# Minibinder changes against a nuclear transport factor 2 family protein

The target was a nuclear transport factor 2 family protein from Flavobacteriales. Its site ran from strands bearing aromatic residues and arginines, across proline-rich loops, to a short helix.

Target sequence: MKKYILFTIIAFVAFSCETKTVEVETGGGEIVMGQYAGEKLFFASDETVEIAKTMVNAYSNKDFDLVNQYSADTVYFKPPQGGEYIPIPIPANDFLAMLTDPYDSIVRNIRSIVPLKRKEGDNAGVYINFDETTYGKDGTVTKSNIIDRMWVRDGKVYRIEQWVAESN

Starting minibinder, 85 residues: MELDEFSDDEEDLKEDARGSIEIAEKQVKELREKIAKAKTVEEKKKVVLEAIARLKEKMKTADPQEPYTFKDVAHLFYKILREIS

Predicted complex (target, then binder):
Amino acid sequence: MKKYILFTIIAFVAFSCETKTVEVETGGGEIVMGQYAGEKLFFASDETVEIAKTMVNAYSNKDFDLVNQYSADTVYFKPPQGGEYIPIPIPANDFLAMLTDPYDSIVRNIRSIVPLKRKEGDNAGVYINFDETTYGKDGTVTKSNIIDRMWVRDGKVYRIEQWVAESN
Amino acid sequence: MELDEFSDDEEDLKEDARGSIEIAEKQVKELREKIAKAKTVEEKKKVVLEAIARLKEKMKTADPQEPYTFKDVAHLFYKILREIS
């Protein structure tokens, strides 16, 4: 094996790992409580926005392989009813199927995406606000406005919290 | 002892999720004990499928938060079914 081939492979991996996002100036607000209280928040990378967008759309398209691809080995999910996080092992195909099987279709329309990070932190909290209409196999139609906060580290979602407002 | 918003320590997440983890571990342990009593692959598969069916039935009458826990347990049971298959 030529040394150039090994060096090229290593350089490609290192270059891929060092892909930088454009840092924006502060304006994302502040952390008020906890160990980081008093720190300002910054906007995280466009990559984190694309990951959150991909996850939201992959779910409604029932593209579970794509959901798994952008997920860490375990995703900690806090449901909108509150309580403890539920650790969901990846691949999550059966879990996702049980969530989506009642519906013929799930339609999501994203309103806005706000990616936030600490200046010195390795993770980003991405708020994605979307509308969801579910068309049940039983003919029921339900409309909701949903906010997911998807936590991204190393290009993967590892934690999600969800808030839901049902429409009248 | 709420998890700090920007914490990314997985041990802190596991501690917050301790109750859900303990429920899942208990349910998996009980299922594996029943599987161990079954004599054939077909009987083992039937034990798992019946356990999944019971979880699905519980989901129909559970509080809104509990169905996610039951779905996660059922997900683990499907993984066990594949191991047998």
């Amino acid at each position: 094996m030529k040394k150039y081939i090994l060096f090229t492979i290593i350089a490609f991996v290192a270059f891929s790992c060092e892909t930088k996002t454009v840092e924006v100036e502060t304006g994302g607000g502040e952390i008020v409580m906890g160990q980081y209280a008093g720190e300002k928040l910054f906007f995280a990378s466009d990559e984190t926005v694309e990951i959150a967008k991909t996850m939201v759309n992959a779910y409604s398209n029932k593209d579970f392989d794509l959901v798994n691809q952008y997920s860490a080995d375990t995703v900690y999910f806090k449901p909108p009813q509150g309580g403890e996080y539920i650790p969901i092992p990846i691949p999550a195909n059966d879990f996702l199927a049980m969530l989506t099987d009642p519906y013929d279709s799930i339609v999501r329309n994203i309103r806005s995406i706000v990616p936030l990070k600490r200046k010195e932190g390795d993770n980003a909290g991405v708020y994605i606000n979307f509308d969801e209409t579910t068309y049940g196999k039983d003919g029921t139609v339900t409309k909701s406005n949903i906010i997911d906060r998807m936590w991204v580290r190393d290009g993967k979602v590892y934690r999600i919290e969800q808030w839901v407002a049902e429409s009248n | 002892m709420e998890l700090d918003e920007f914490s990314d320590d997985e041990e802190d997440l596991k501690e917050d999720a301790r109750g859900s983890i303990e429920i899942a571990e208990k349910q998996v342990k009980e299922l594996r004990e029943k599987i161990a009593k079954a004599k054939t692959v077909e009987e083992k598969k039937k034990v798992v499928l019946e356990a999944i069916a019971r979880l699905k039935e519980k989901m129909k009458t559970a509080d809104p938060q509990e169905p996610y826990t039951f779905k996660d347990v059922a997900h683990l049971f499907y993984k066990i079914l594949r191991e047998i298959s």

The binder met this surface with its N-terminal loop and its first and third helices. All structures and outcomes were computed, not measured.

Trial 1. F6M+Y68A was predicted to weaken binding greatly relative to the starting design. The binder's loop residue Phe6 had occupied a pocket lined by target Ile31, Tyr36, Leu41 and Trp151, while Tyr68 in its third helix had rested on target Phe77, Pro79 and Leu99. The variant could not be placed reliably. Losing either ring could have been responsible.

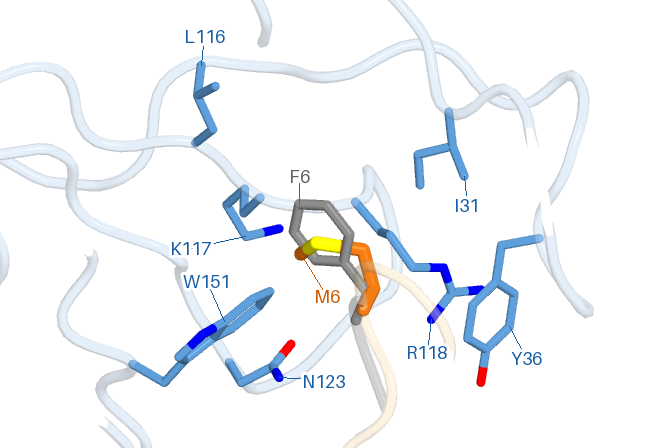
F6M, with the old side chain gray, the new one orange and target residues, including Ile31, Tyr36 and Trp151, blue. Each close-up shows one of several predicted models, with close polar atoms joined by dashes; the description keeps to bonds found in a majority of the models.

Trial 2. L3R+R82I left predicted affinity about the same. In the binder's loop, Leu3 had lain against target Tyr85 and Arg159, and in its third helix Arg82 had formed a salt bridge with target Asp94. Neither replacement found a lasting partner, suggesting that these contacts were dispensable.

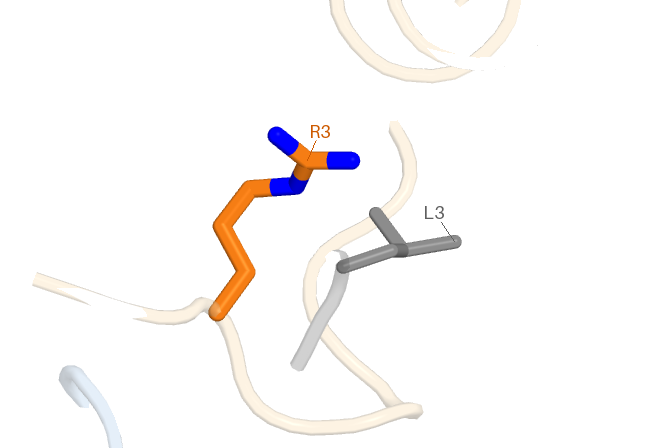
L3R, with the old binder laid onto the new pose and no target residue close enough to draw.

Trial 3. D4L+S7T came out level with the starting design in the prediction. Binder Leu4 gave up the aspartate's hydrogen bonds to target Gln35, apparently at little cost. Further along the loop, Thr7 kept the bond to target Arg159, which ran through the binder's backbone and so did not call for serine.

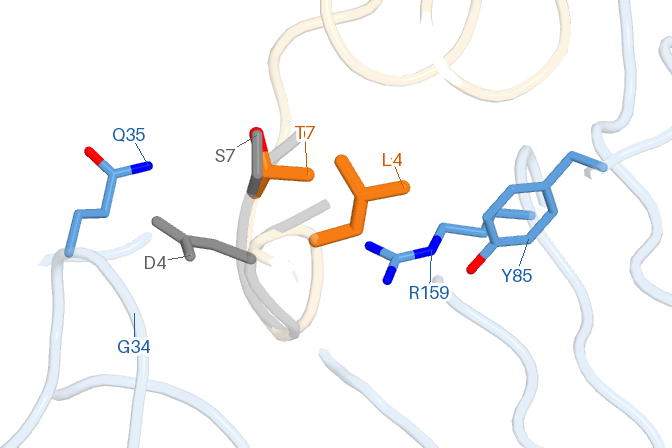
D4L+S7T beside target Gly34, Gln35, Tyr85 and Arg159.

Trial 4. F6W+L13Y was expected neither to help nor to hurt. Binder Trp6 filled the same pocket as phenylalanine, though without the backbone hydrogen bond to target Asn123. In the first helix, Tyr13 retained leucine's contacts with target Tyr76, Tyr85, Tyr158 and Arg159. Both sites seemed to accept a larger side chain.

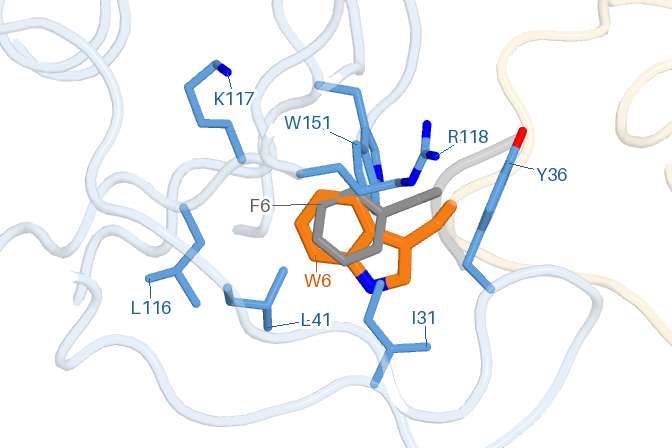
F6W among target Ile31, Tyr36, Leu41, Leu116 and Trp151.

Trial 5. With D8S+L76M, predicted affinity was essentially unchanged. Binder Ser8 traded a salt bridge with target Arg153 for a hydrogen bond to target Asp122, while its backbone still held the arginine. In the third helix, Met76 touched target Pro89 as leucine had. The starting design remained the running best.

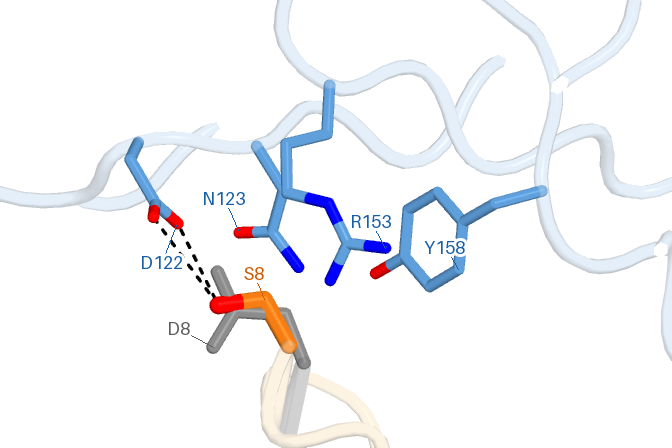
D8S near target Asp122, Asn123, Arg153 and Tyr158.

Trial 6. D72A+H75Q was predicted to strengthen binding greatly. In the binder's third helix, Asp72 had held a charge against the nonpolar Ile86 and Phe95 of the target; alanine kept the Phe95 contact without that charge. Binder His75 had hydrogen-bonded to the target backbone at Pro89 and Pro91, and glutamine extended this network to Asp94 and Phe95. Removing a poorly placed carboxylate and fitting a flexible amide against the backbone may both have helped, but their shares were not separated. The variant became the running best.

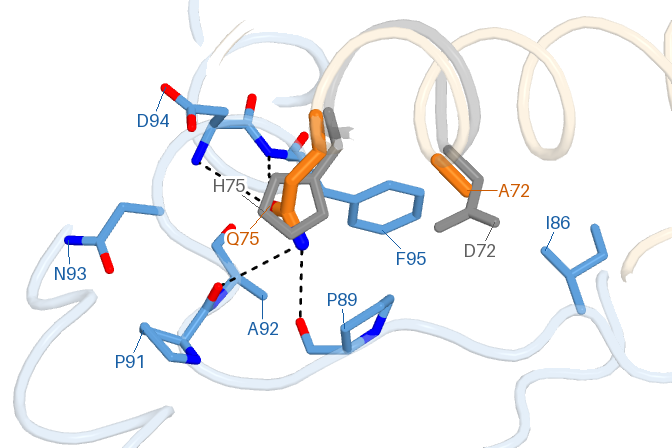
D72A+H75Q with target Ile86, Pro89, Pro91, Asp94 and Phe95.

Trial 7. F6W+I23V made no appreciable difference to the predicted affinity of the new running best. Binder Trp6 again preserved the pocket contacts, and position 23 in the first helix made no lasting contact with the target as either residue. This gave clearer evidence that tryptophan could stand in for phenylalanine.

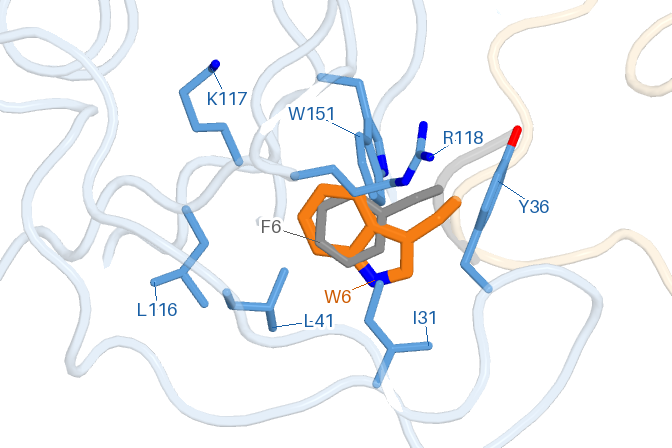
F6W surrounded by target residues including Tyr36, Lys117, Arg118 and Trp151.

Trial 8. E10D+A17V came out far behind in the prediction. In the binder's first helix, the shorter Asp10 left target Tyr76, to which glutamate had hydrogen-bonded, and paired with target Arg153. Binder Val17 still met target Tyr76, Tyr85 and Pro87, but nearby backbone bonds to target Glu84 disappeared. The branched valine may have displaced the helix, or the lost tyrosine bond may have mattered more.

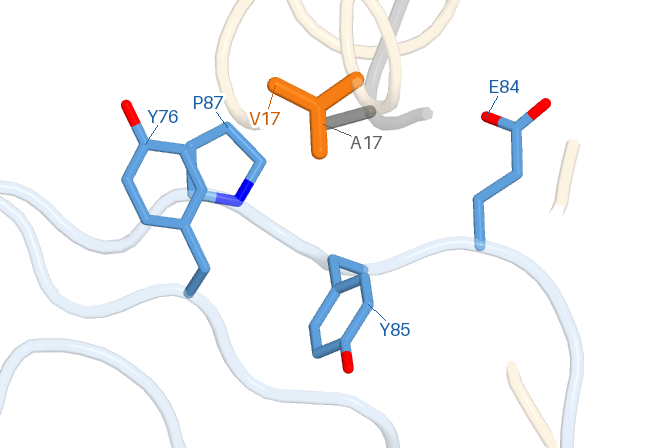
A17V facing target Tyr76, Glu84, Tyr85 and Pro87.

Trial 9. F6Y+A17E was expected to reduce affinity sharply. No dependable model of the complex emerged to explain why. Binder Tyr6 would have brought a hydroxyl into a largely nonpolar pocket, and Glu17 would have put bulk and charge where alanine had sat against the target's tyrosines. Either was a plausible cause.

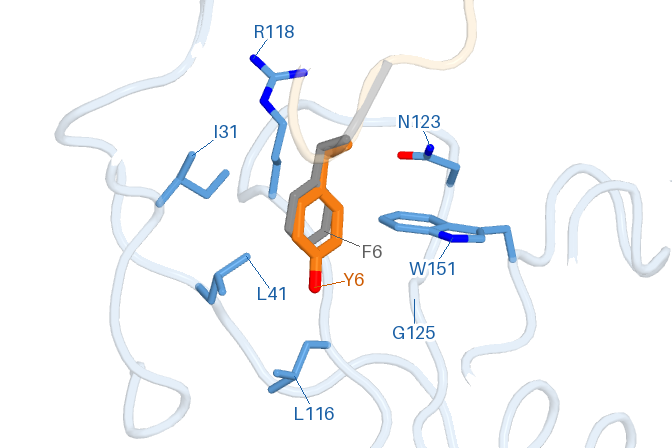
F6Y with target Ile31, Leu41, Leu116, Asn123 and Trp151.

Trial 10. Predicted affinity decreased steeply with E5Y+K71F. Binder Tyr5 kept a hydrogen bond to target Tyr127 and lay against target Ile31 and Trp151, but lost glutamate's salt bridge to target Arg149 and its backbone bond to target Arg159. In the third helix, Phe71 touched target Phe95, Met98 and Leu99 just as lysine had. The lost charge pairing seemed the likelier cause, though it was not isolated.

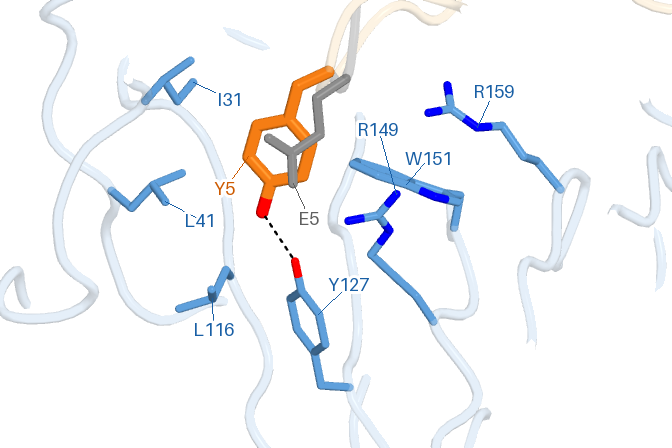
E5Y beside target Ile31, Tyr127, Arg149 and Trp151.

Trial 11. S20W+T69V roughly matched the running best in the prediction. Binder Trp20 and Val69, from the first and third helices, both settled against target Ile86, while the backbone bonds from binder positions 19 and 20 to target Glu84 were lost. Either the new nonpolar contact compensated or those bonds had contributed little.

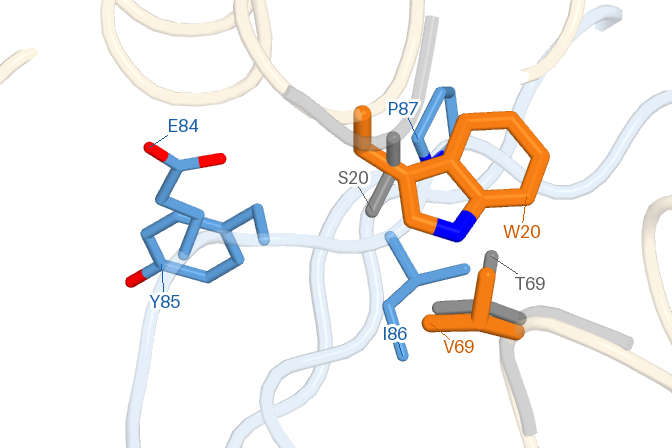
S20W+T69V around target Glu84, Tyr85, Ile86 and Pro87.

Trial 12. E5Q+K14N was predicted to weaken binding severely. The variant had no trustworthy placement, so its contacts were unknown. Binder Lys14 had only grazed target Tyr76, whereas Glu5 had paired with target Arg149. Because glutamine preserved the size of glutamate but removed its charge, suspicion again fell on that salt bridge.

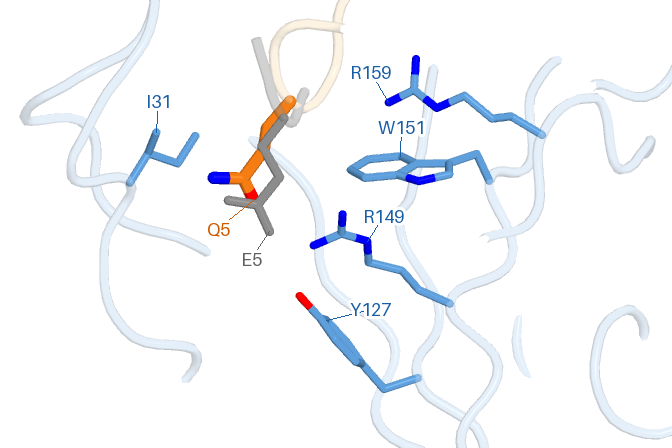
E5Q near target Tyr127, Arg149, Trp151 and Arg159.

Trial 13. L13F+Q75M was expected to hurt greatly. Binder Met75 lay against target Pro89 and Phe95 but could not reproduce glutamine's hydrogen bonds to the backbone. Binder Phe13 kept most of leucine's neighbors, losing target Tyr158. Since an aromatic residue at position 13 had been tolerated in trial 4, the missing amide was the more probable explanation.

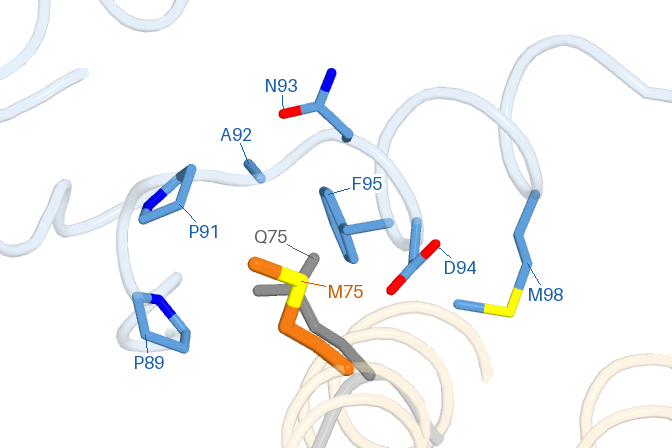
Q75M against target Pro89, Pro91, Asp94 and Phe95.

Trial 14. E10Q+A17F fell far behind the running best in the prediction. Binder Gln10 lost its hold on target Tyr76, and Phe17 touched target Tyr76 and Tyr85 but no longer Pro87. Hydrogen bonds from binder Ser7 to target Arg159 and from binder Asp16 to target Tyr85 also vanished. The large ring may have wedged the helix away, although the change at position 10 could equally have contributed.

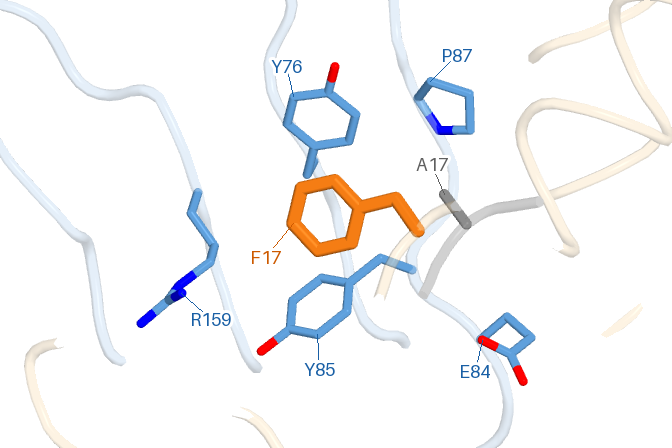
A17F facing target Tyr76, Tyr85, Pro87 and Arg159.

Trial 15. Predicted affinity increased with E5D+P64T. Binder Asp5 retained the salt bridge to target Arg149 and met target Trp151, giving up hydrogen bonds to target Tyr127 and Arg159. The backbone of binder Asp4 now bonded to that Arg159, and binder Phe6 also reached target Ala124. In the loop before the third helix, Thr64 only brushed target Gln81, where proline had rested. The shorter acid may have seated the N-terminal loop better, but neither change was tested alone. Both were kept.

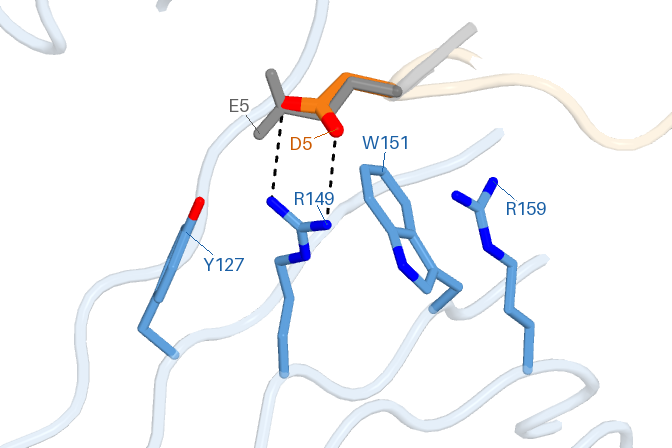
E5D with target Tyr127, Arg149, Trp151 and Arg159.

The best design overall carried E5D+P64T+D72A+H75Q. It came out far ahead of the start in the prediction, and its interface was modelled with confidence.

Final sequence: MELDDFSDDEEDLKEDARGSIEIAEKQVKELREKIAKAKTVEEKKKVVLEAIARLKEKMKTADTQEPYTFKAVAQLFYKILREIS

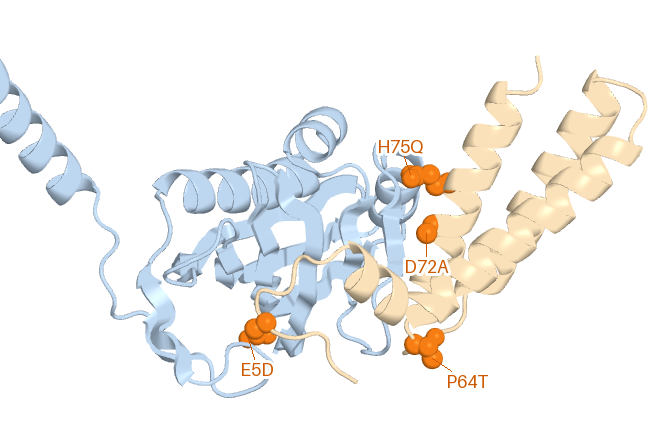
The final complex, with the target pale blue, the binder pale orange and the side chains of E5D+P64T+D72A+H75Q as orange spheres.

Because the changes came in pairs, the preferences of single positions remained inferences. In the binder's N-terminal loop, the predictions favored an acid at position 5 facing target Arg149, and phenylalanine or tryptophan at position 6 in the pocket beside target Trp151. In the first helix, they favored Glu10 against target Tyr76 and a small Ala17 beside it. In the third helix, they favored a small, uncharged Ala72 against target Phe95 and the amide of Gln75 against the target backbone, with Tyr68 retained on its nonpolar patch. Binder positions 3, 4, 7, 8, 20, 69, 76 and 82 tolerated the substitutions tried. The predictions argued against neutralizing position 5, putting methionine or tyrosine at 6, enlarging 17, or removing the hydrogen-bonding side chain at 75.